Student: How does an antibody grip a surface crowded with charges, where glutamates, lysines and an arginine surround small hydrophobic patches? That is the problem at this site on a GNAT family N-acetyltransferase from Viridibacillus.

The target sequence is: MSINKREYKIYKVSIENIESVISLRLPLLKELGEIKSHEEELIIVKSTREYLEKALVNKEFKSYVAEINGEVVSIGIMVIFRRPPYLENLQGIEAYILNMYTVHEHRGNGLGRRILENITEESKLNGAKRIWLHASEDGKYLYEKM

The starting antibody Fv is: VH: DVQLQESGPSLVKPSQTLSLTCSVTGDSKKNYIFSWIRKFPGNRLEYMGYVYYLGSKTYNPSLKSRISITRDTSKNQYYLDLNSVTTEDTATYYCANLRKGYWGQGTLVTVSA VL: DIVLTQSPATLSVTPGNSVSLSCRASQSVDEHVHWYQQKSHESPRLLIKYTHDLLSGIPSRFSGSGSGTDFTLSINSVETEDFGMYFCQQVQSLPLTFGGGTKLEIK

Computed backbone of the complex, before any changes:
Amino acid sequence: MSINKREYKIYKVSIENIESVISLRLPLLKELGEIKSHEEELIIVKSTREYLEKALVNKEFKSYVAEINGEVVSIGIMVIFRRPPYLENLQGIEAYILNMYTVHEHRGNGLGRRILENITEESKLNGAKRIWLHASEDGKYLYEKM
Amino acid sequence: DVQLQESGPSLVKPSQTLSLTCSVTGDSKKNYIFSWIRKFPGNRLEYMGYVYYLGSKTYNPSLKSRISITRDTSKNQYYLDLNSVTTEDTATYYCANLRKGYWGQGTLVTVSA
Amino acid sequence: DIVLTQSPATLSVTPGNSVSLSCRASQSVDEHVHWYQQKSHESPRLLIKYTHDLLSGIPSRFSGSGSGTDFTLSINSVETEDFGMYFCQQVQSLPLTFGGGTKLEIK
Repeated sequence: MSINKREYKIYKVSIENIESVISLRLPLLKELGEIKSHEEELIIVKSTREYLEKALVNKEFKSYVAEINGEVVSIGIMVIFRRPPYLENLQGIEAYILNMYTVHEHRGNGLGRRILENITEESKLNGAKRIWLHASEDGKYLYEKM
Repeated sequence: DVQLQESGPSLVKPSQTLSLTCSVTGDSKKNYIFSWIRKFPGNRLEYMGYVYYLGSKTYNPSLKSRISITRDTSKNQYYLDLNSVTTEDTATYYCANLRKGYWGQGTLVTVSA
Repeated sequence: DIVLTQSPATLSVTPGNSVSLSCRASQSVDEHVHWYQQKSHESPRLLIKYTHDLLSGIPSRFSGSGSGTDFTLSINSVETEDFGMYFCQQVQSLPLTFGGGTKLEIK
């Protein structure tokens, strides 16, 4: 009998994971009412795949996933972007977190927190001076002063 | 448990199309990704590509003009077509779910006149 | 294409001794390297994902380490069932590529 313990592994997303990223983004988009038909789903999947193929190479897209038994069950997505510089951010590098999602049956295991910790650390390593979060997820707007 | 089985001809003549089928049995989910990999004489492994149930496909650029990977979700089958084969295409062909580590047994295809 | 160079090509070892197999990438692949075992007339068997993560059912004598361009598969106290081919695979960039393999054989 195997011990049913939290054997979740957190991985940084690479090109191998593109389809898993898309598959976990779809439930969020459906919950937000942004996808209403199968036709719209196919359009978004195609456009998202094309974006990811470029953004992973250009290091604009950063993401971490949680896996258990080869199944991706939780994801966090961050995009890194440049804006005009200002005194507190001379390189103009900022980050936006836009997709925190955990499959229902795996919620309550701390996966979102662990993924966010990895994403936050990744943004700092990439020189981001400010991290933005969309209010719809947790009702907050996050500023990080560097 | 998911099981993968490759099937198709063991001998193909040069210039013909090599066509293989991967049959998937067991508790396979619709969102699994199945890839084709081949192993040449001399133990070199080559990733060929995959197809996903939402229609996306990825091919190794070295094969892109000759390869087609398709699926039939109603039969839970995945197909490899490799056009214009030469003796250099002689290899053992595998289908696999690389994320889960599921591999078929492989099928040796020899390209010979 | 990212080239993975495995060394040595062949490694002879007496059961009970420990070994390390090397995989070097032609450019950084972060930690996106997997390790496979393949015995004669068998399919590749996934041992380790993402450099370090041992799959369920794989003996704990297997371990992996490395990052960037240099990766190592270690087998502590090699057992007779461990003999065979070992391949590394990078999953950082398309096309996915495999190393040329290291044959582990009995001394």

Tutor: Burying a charge costs it its water, so the binder has to offer something in return. Every structure and outcome we discuss is a computed prediction, with no assay behind it. Binder residues carry a VH or VL label, and numbering is sequential along each chain, without an antibody scheme.

Student: Take VH I33L in CDR-H1 with VH Y52F in CDR-H2. Both original residues rest against target E19. What happens?

Tutor: The modelled interaction is about the same, so the start remains our working design. Both replacements still lie against target E19. This suggests that the contact tolerates a differently branched chain, and that the tyrosine hydroxyl adds little in this setting.

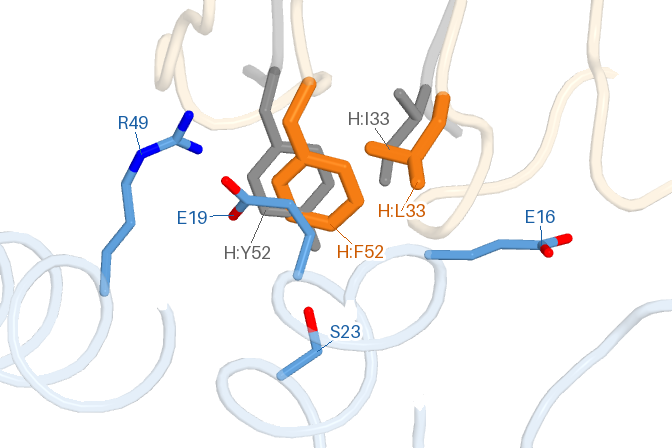
VH Y52F and VH I33L, with old side chains in gray, new ones in orange, and target E16, E19, S23 and R49 in blue. Only one of the repeated predictions is pictured each time, with dashes for its possible hydrogen bonds; only those that persist from model to model count as bonds in the text.

Student: What about VH Y52R with VL H34L? The tyrosine leans on target E19, and the CDR-L1 histidine hydrogen-bonds to target E16.

Tutor: That pair is computed to be unfavorable and is dropped. No reliable binding geometry emerges, so explanations are inferences. Leucine cannot hydrogen-bond to target E16, and arginine, though complementary to E19, would also sit near the target's positive R49. Either could be responsible.

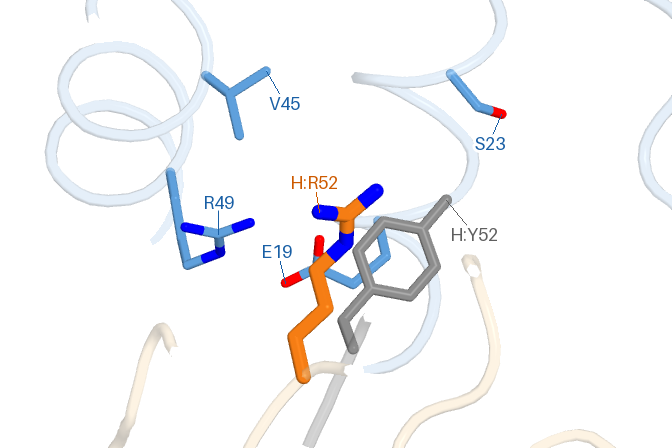
VH Y52R with target E19, S23, V45 and R49.

Student: Next is VH L54I with VL H32T. The CDR-H2 leucine grazes target L26, E41, L42 and V45. The CDR-L1 histidine lies against target K12 and S14 and hydrogen-bonds to the K12 backbone.

Tutor: The modelled interaction gets weaker, and the working design stands. The variant cannot be placed with confidence. Threonine may be too short to cover what the ring covers, although the isoleucine could also contribute.

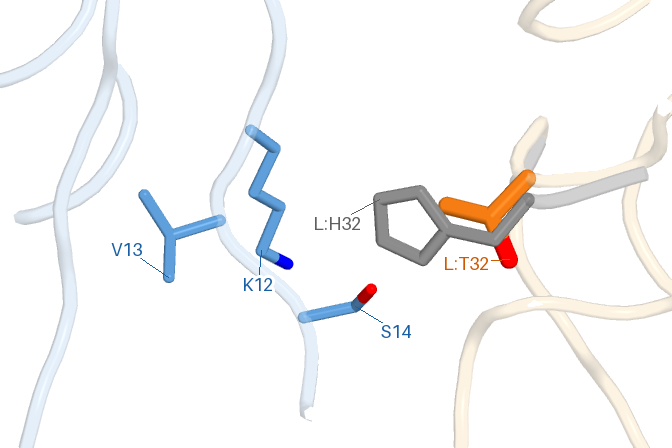
VL H32T laid onto the working design's pose, with target K12, V13 and S14.

Student: Suppose that same lightly engaged leucine changes through VH L54F, together with VH Y50M. This CDR-H2 tyrosine touches target E19 and hydrogen-bonds to it.

Tutor: The prediction is unfavorable, so neither is kept, and the pose is uncertain. Methionine gives up both the ring and a hydroxyl suited to a carboxylate, while phenylalanine might crowd the target's helices.

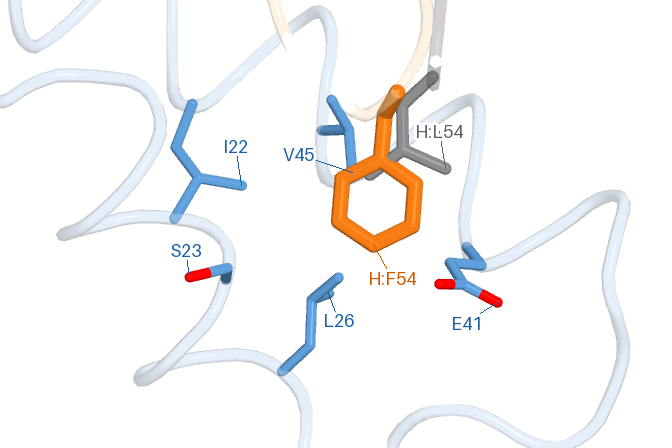
VH L54F overlaid on the working design's pose, with target I22, S23, L26, E41 and V45.

Student: How do VH S56R and VL D53T fare? The CDR-H2 serine hydrogen-bonds to target E19 and R49. The CDR-L2 aspartate forms a salt bridge with target K9 and a hydrogen bond with Y11.

Tutor: They weaken the modelled interaction and are set aside. With no dependable structure, I can only reason from charge: arginine brings a positive group near target R49, and threonine removes the negative partner of target K9.

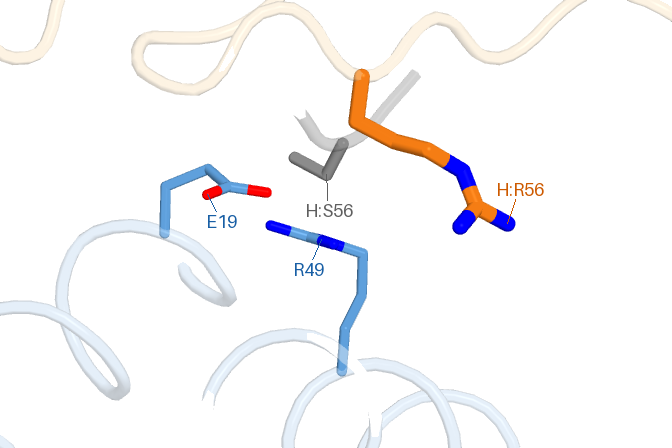
VH S56R with target E19 and R49.

Student: And VL L55M alone? That CDR-L2 leucine has no steady contact with the target.

Tutor: Predicted binding is essentially unchanged, and the working design keeps its leucine. Methionine makes no lasting contact either, which probably explains why the swap matters so little.

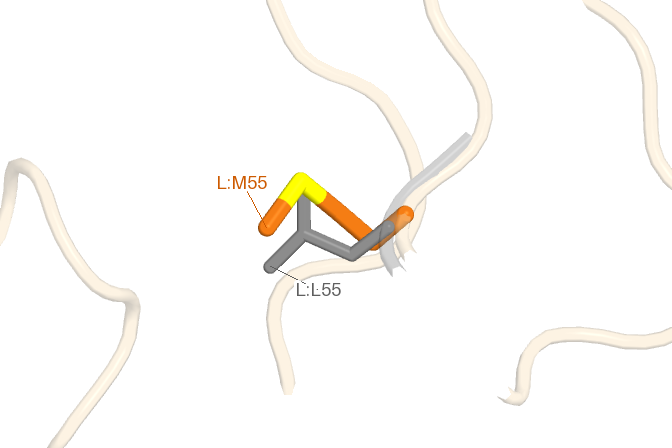
VL L55M, with no target residue close enough to be drawn.

Student: Consider VH S56T with VL L96N. The serine bonds to target E19 and R49, while the CDR-L3 leucine only brushes target I15.

Tutor: This variant is computed to be unfavorable and goes no further. Its contacts are unresolved. Threonine retains a hydroxyl, but its methyl group might disturb the hydrogen-bond geometry. Asparagine might instead unsettle a position that commonly helps VH and VL fit together.

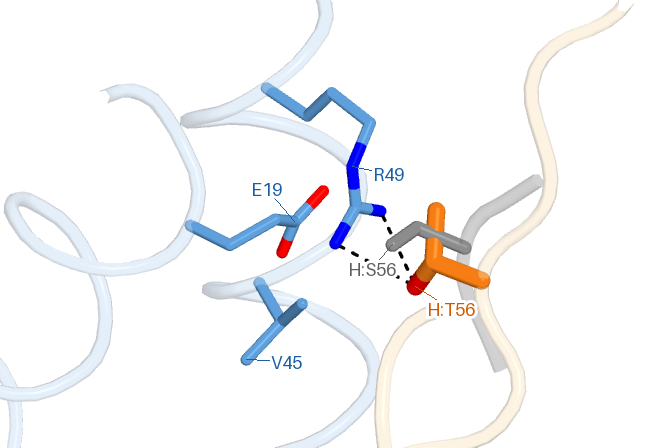
VH S56T with target E19, V45 and R49.

Student: What of VH L54M with VL Y50L? The leucine skims the target's helices, and the CDR-L2 tyrosine sits against target Y11 and hydrogen-bonds to N17.

Tutor: A weaker modelled interaction leaves the working design as it is. No trustworthy pose is available. Losing the aromatic contact and the hydroxyl at VL 50 is a plausible cause, but I cannot separate it from the methionine's effect.

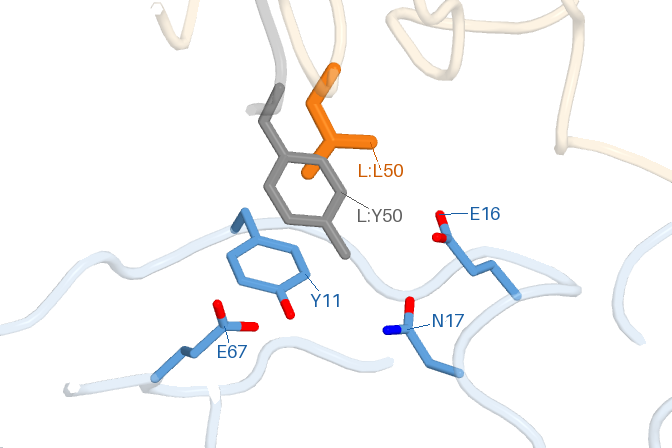
VL Y50L with target Y11, E16, N17 and E67.

Student: Now VH Y50R with VL L94F. The tyrosine hydrogen-bonds to target E19, and the CDR-L3 leucine meets target I15.

Tutor: Together they are computed to be unfavorable, and both are discarded. The complex has no well-defined arrangement. Phenylalanine seems chemically reasonable beside isoleucine, so I suspect the exchange of a rigid ring for a flexible charge at VH 50, though this pair cannot prove it.

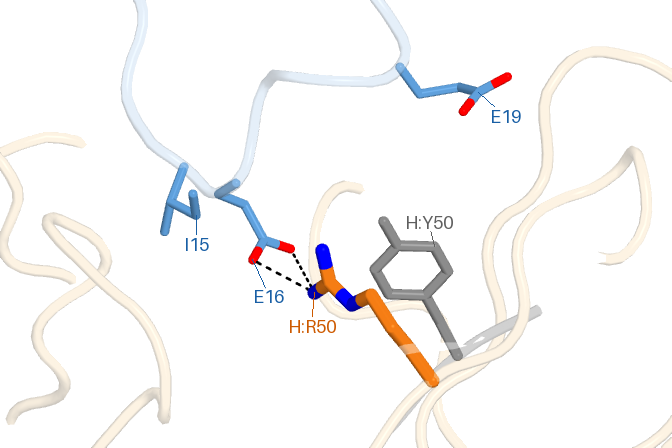
VH Y50R with target I15, E16 and E19.

Student: VH R99E reverses a charge in CDR-H3. The arginine makes a salt bridge with target E67, hydrogen-bonds to S20 and lies over G70.

Tutor: The modelled interaction gets weaker, so arginine stays. Although the new contacts cannot be assigned, the loss belongs to this mutation alone. Glutamate probably forfeits the salt bridge and is repelled by the target's nearby E16, E67 and E71.

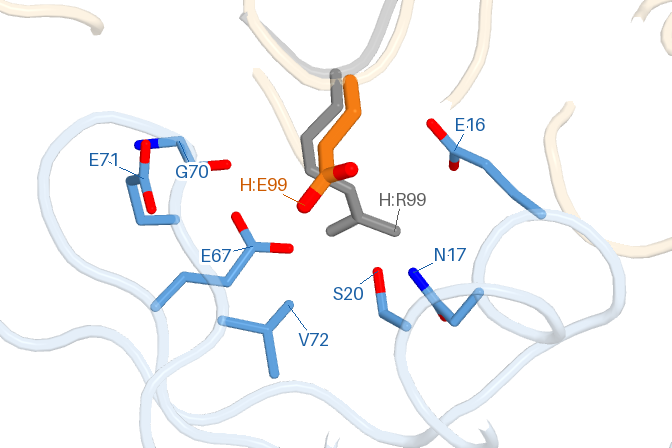
VH R99E laid onto the working design's pose, with target E16, N17, S20, E67, G70, E71 and V72.

Student: What does VL L94Y do by itself, replacing the leucine against target I15?

Tutor: It strengthens the modelled interaction and enters the working design. The tyrosine keeps the contact with target I15. Elsewhere, VH Y32 now presses against target E71, VH Y52 hydrogen-bonds to target S23, and VH R99 bonds to the backbone of target E16. The larger side chain may therefore help by adjusting how the whole Fv sits.

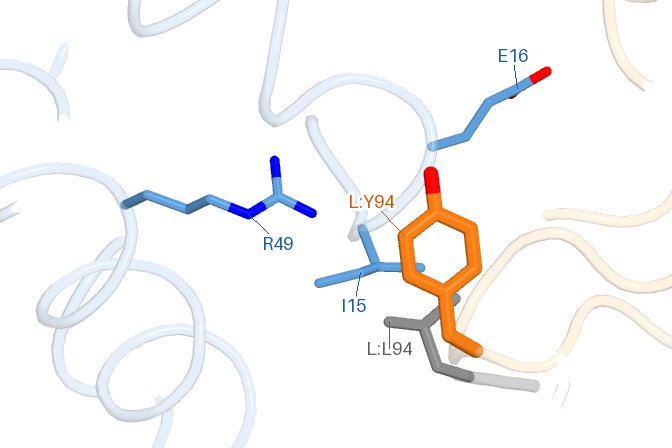
VL L94Y with target I15, E16 and R49.

Student: On that background comes VH Y52H with VL Q92H. The tyrosine contacts target E19 and S23, and the CDR-L3 glutamine shares a backbone-to-backbone hydrogen bond with target I15.

Tutor: The modelled interaction gets much weaker, and neither mutation is adopted. There is no credible pose to inspect. The smaller, more polar ring may fit poorly at VH 52, and histidine at VL 92 could shift the loop. The old contacts do not fully explain so large a loss.

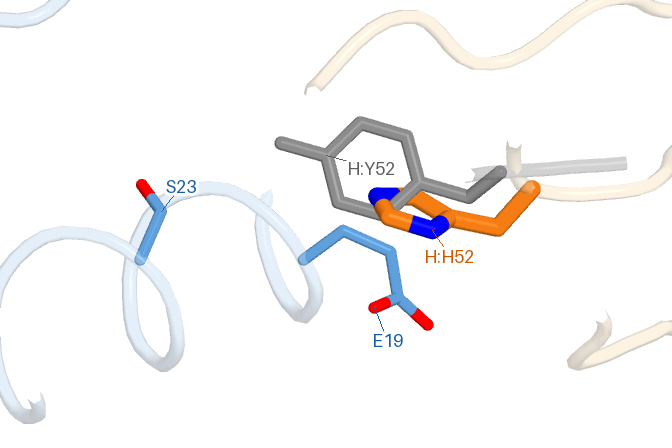
VH Y52H with target E19 and S23.

Student: How about VH L54D with VH K100R? The leucine now lightly contacts target I22, S23, L26 and V45. The CDR-H3 lysine runs along target N69, G70 and E71, bonding to the N69 backbone and forming a salt bridge with E71.

Tutor: The pair is computed to be favorable, and both are carried forward. The aspartate settles against target V45. The arginine keeps the E71 salt bridge and hydrogen-bonds to the target backbone at G70 instead.

Other contacts rearrange. VH K30 gains a salt bridge with target E41, VH Y50 bonds to target R49, and VH Y52 reaches target V45 while losing its bond to S23. VH S56 loses its bonds to target E19 and R49. Aspartate may suit the target's nearby K46 and R49, and arginine's broad head may suit the loop, but neither can take sole credit.

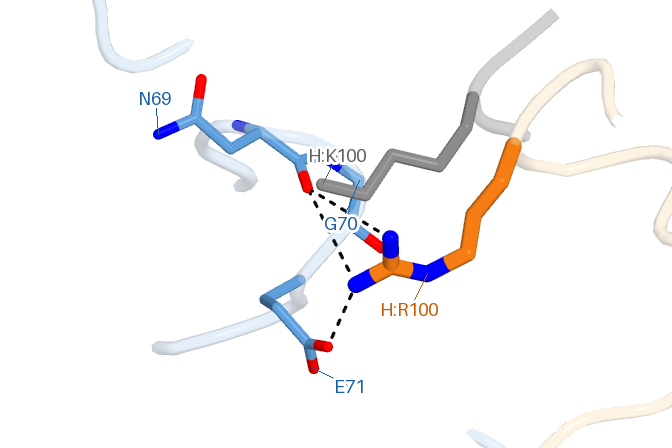
VH K100R with target N69, G70 and E71.

Student: And VH F34W with VL H32F? The CDR-H1 phenylalanine has no persistent target contact. The histidine still touches target K12 and S14 and bonds to the K12 backbone.

Tutor: With these the modelled interaction gets stronger, so both join the working design. VL F32 gives up the hydrogen bond but spreads across target K12, V13 and S14. VH W34 makes no steady contact, so any effect is presumably indirect.

Meanwhile VH I33 meets target I18, VH Y50 bonds to target E53, and VH S56 regains its bond to target R49. Lost are the VH K30 bridge to target E41, the VH Y32 bond to target E71 and the VH R99 contact with target E16. Surface coverage may matter more than hydrogen bonding at VL 32, which fits the threonine variant, though neither variant isolates that position.

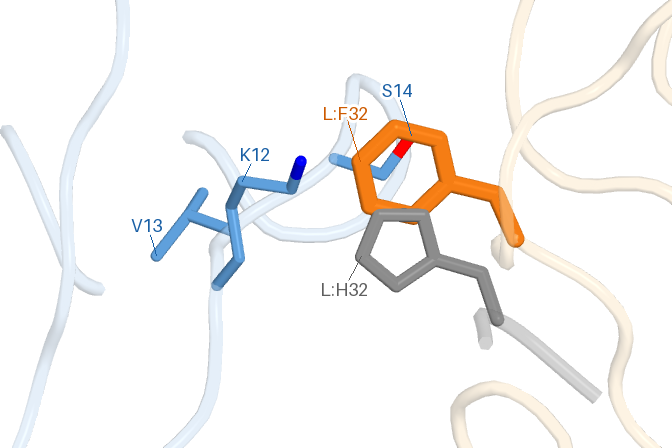
VL H32F with target K12, V13 and S14.

Student: Which design is best overall?

Tutor: The one carrying VH F34W, VH L54D, VH K100R, VL H32F and VL L94Y. Its modelled interaction is far stronger than the start's, and its interface is predicted with confidence.

Its sequence is: VH: DVQLQESGPSLVKPSQTLSLTCSVTGDSKKNYIWSWIRKFPGNRLEYMGYVYYDGSKTYNPSLKSRISITRDTSKNQYYLDLNSVTTEDTATYYCANLRRGYWGQGTLVTVSA VL: DIVLTQSPATLSVTPGNSVSLSCRASQSVDEFVHWYQQKSHESPRLLIKYTHDLLSGIPSRFSGSGSGTDFTLSINSVETEDFGMYFCQQVQSYPLTFGGGTKLEIK

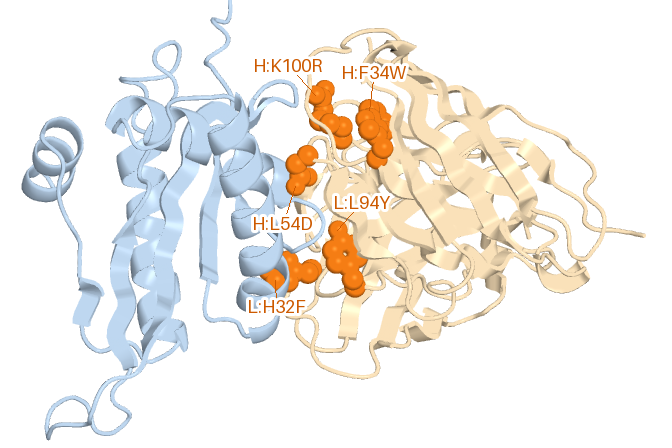
The whole final complex, with the target in pale blue, the binder in pale orange and side chains that differ from the start as orange spheres.

Student: So what does this target want from a binder?

Tutor: The predictions favor matching charge patch by patch. In the final model, VH R99 pairs with target E19, VH K30 and VH R100 with target E71, and VL K49 with target E67. The acidic VL D30 and VL E31 answer target K59 and K12.

They also favor aromatic rings between those charges: VL F32 over target K12 to S14, VL Y94 on target I15, and VH Y52 against target I22, V45 and their neighbors. Tyrosines supply both surface and hydrogen bonds at VH 50, facing target R49 and E53, and at VL 50, facing target Y11 and E16. Small polar residues, VH D54 and VH S56, fit along the target helix from V45 to R49.

The clearest thing to avoid is a negative charge at VH 99. With less certainty, because those mutations come in pairs, the predictions also discourage replacing the interface rings with nonaromatic side chains, putting histidine at VH 52, or adding arginine to CDR-H2 merely because target E19 is close, since target R49 is close too.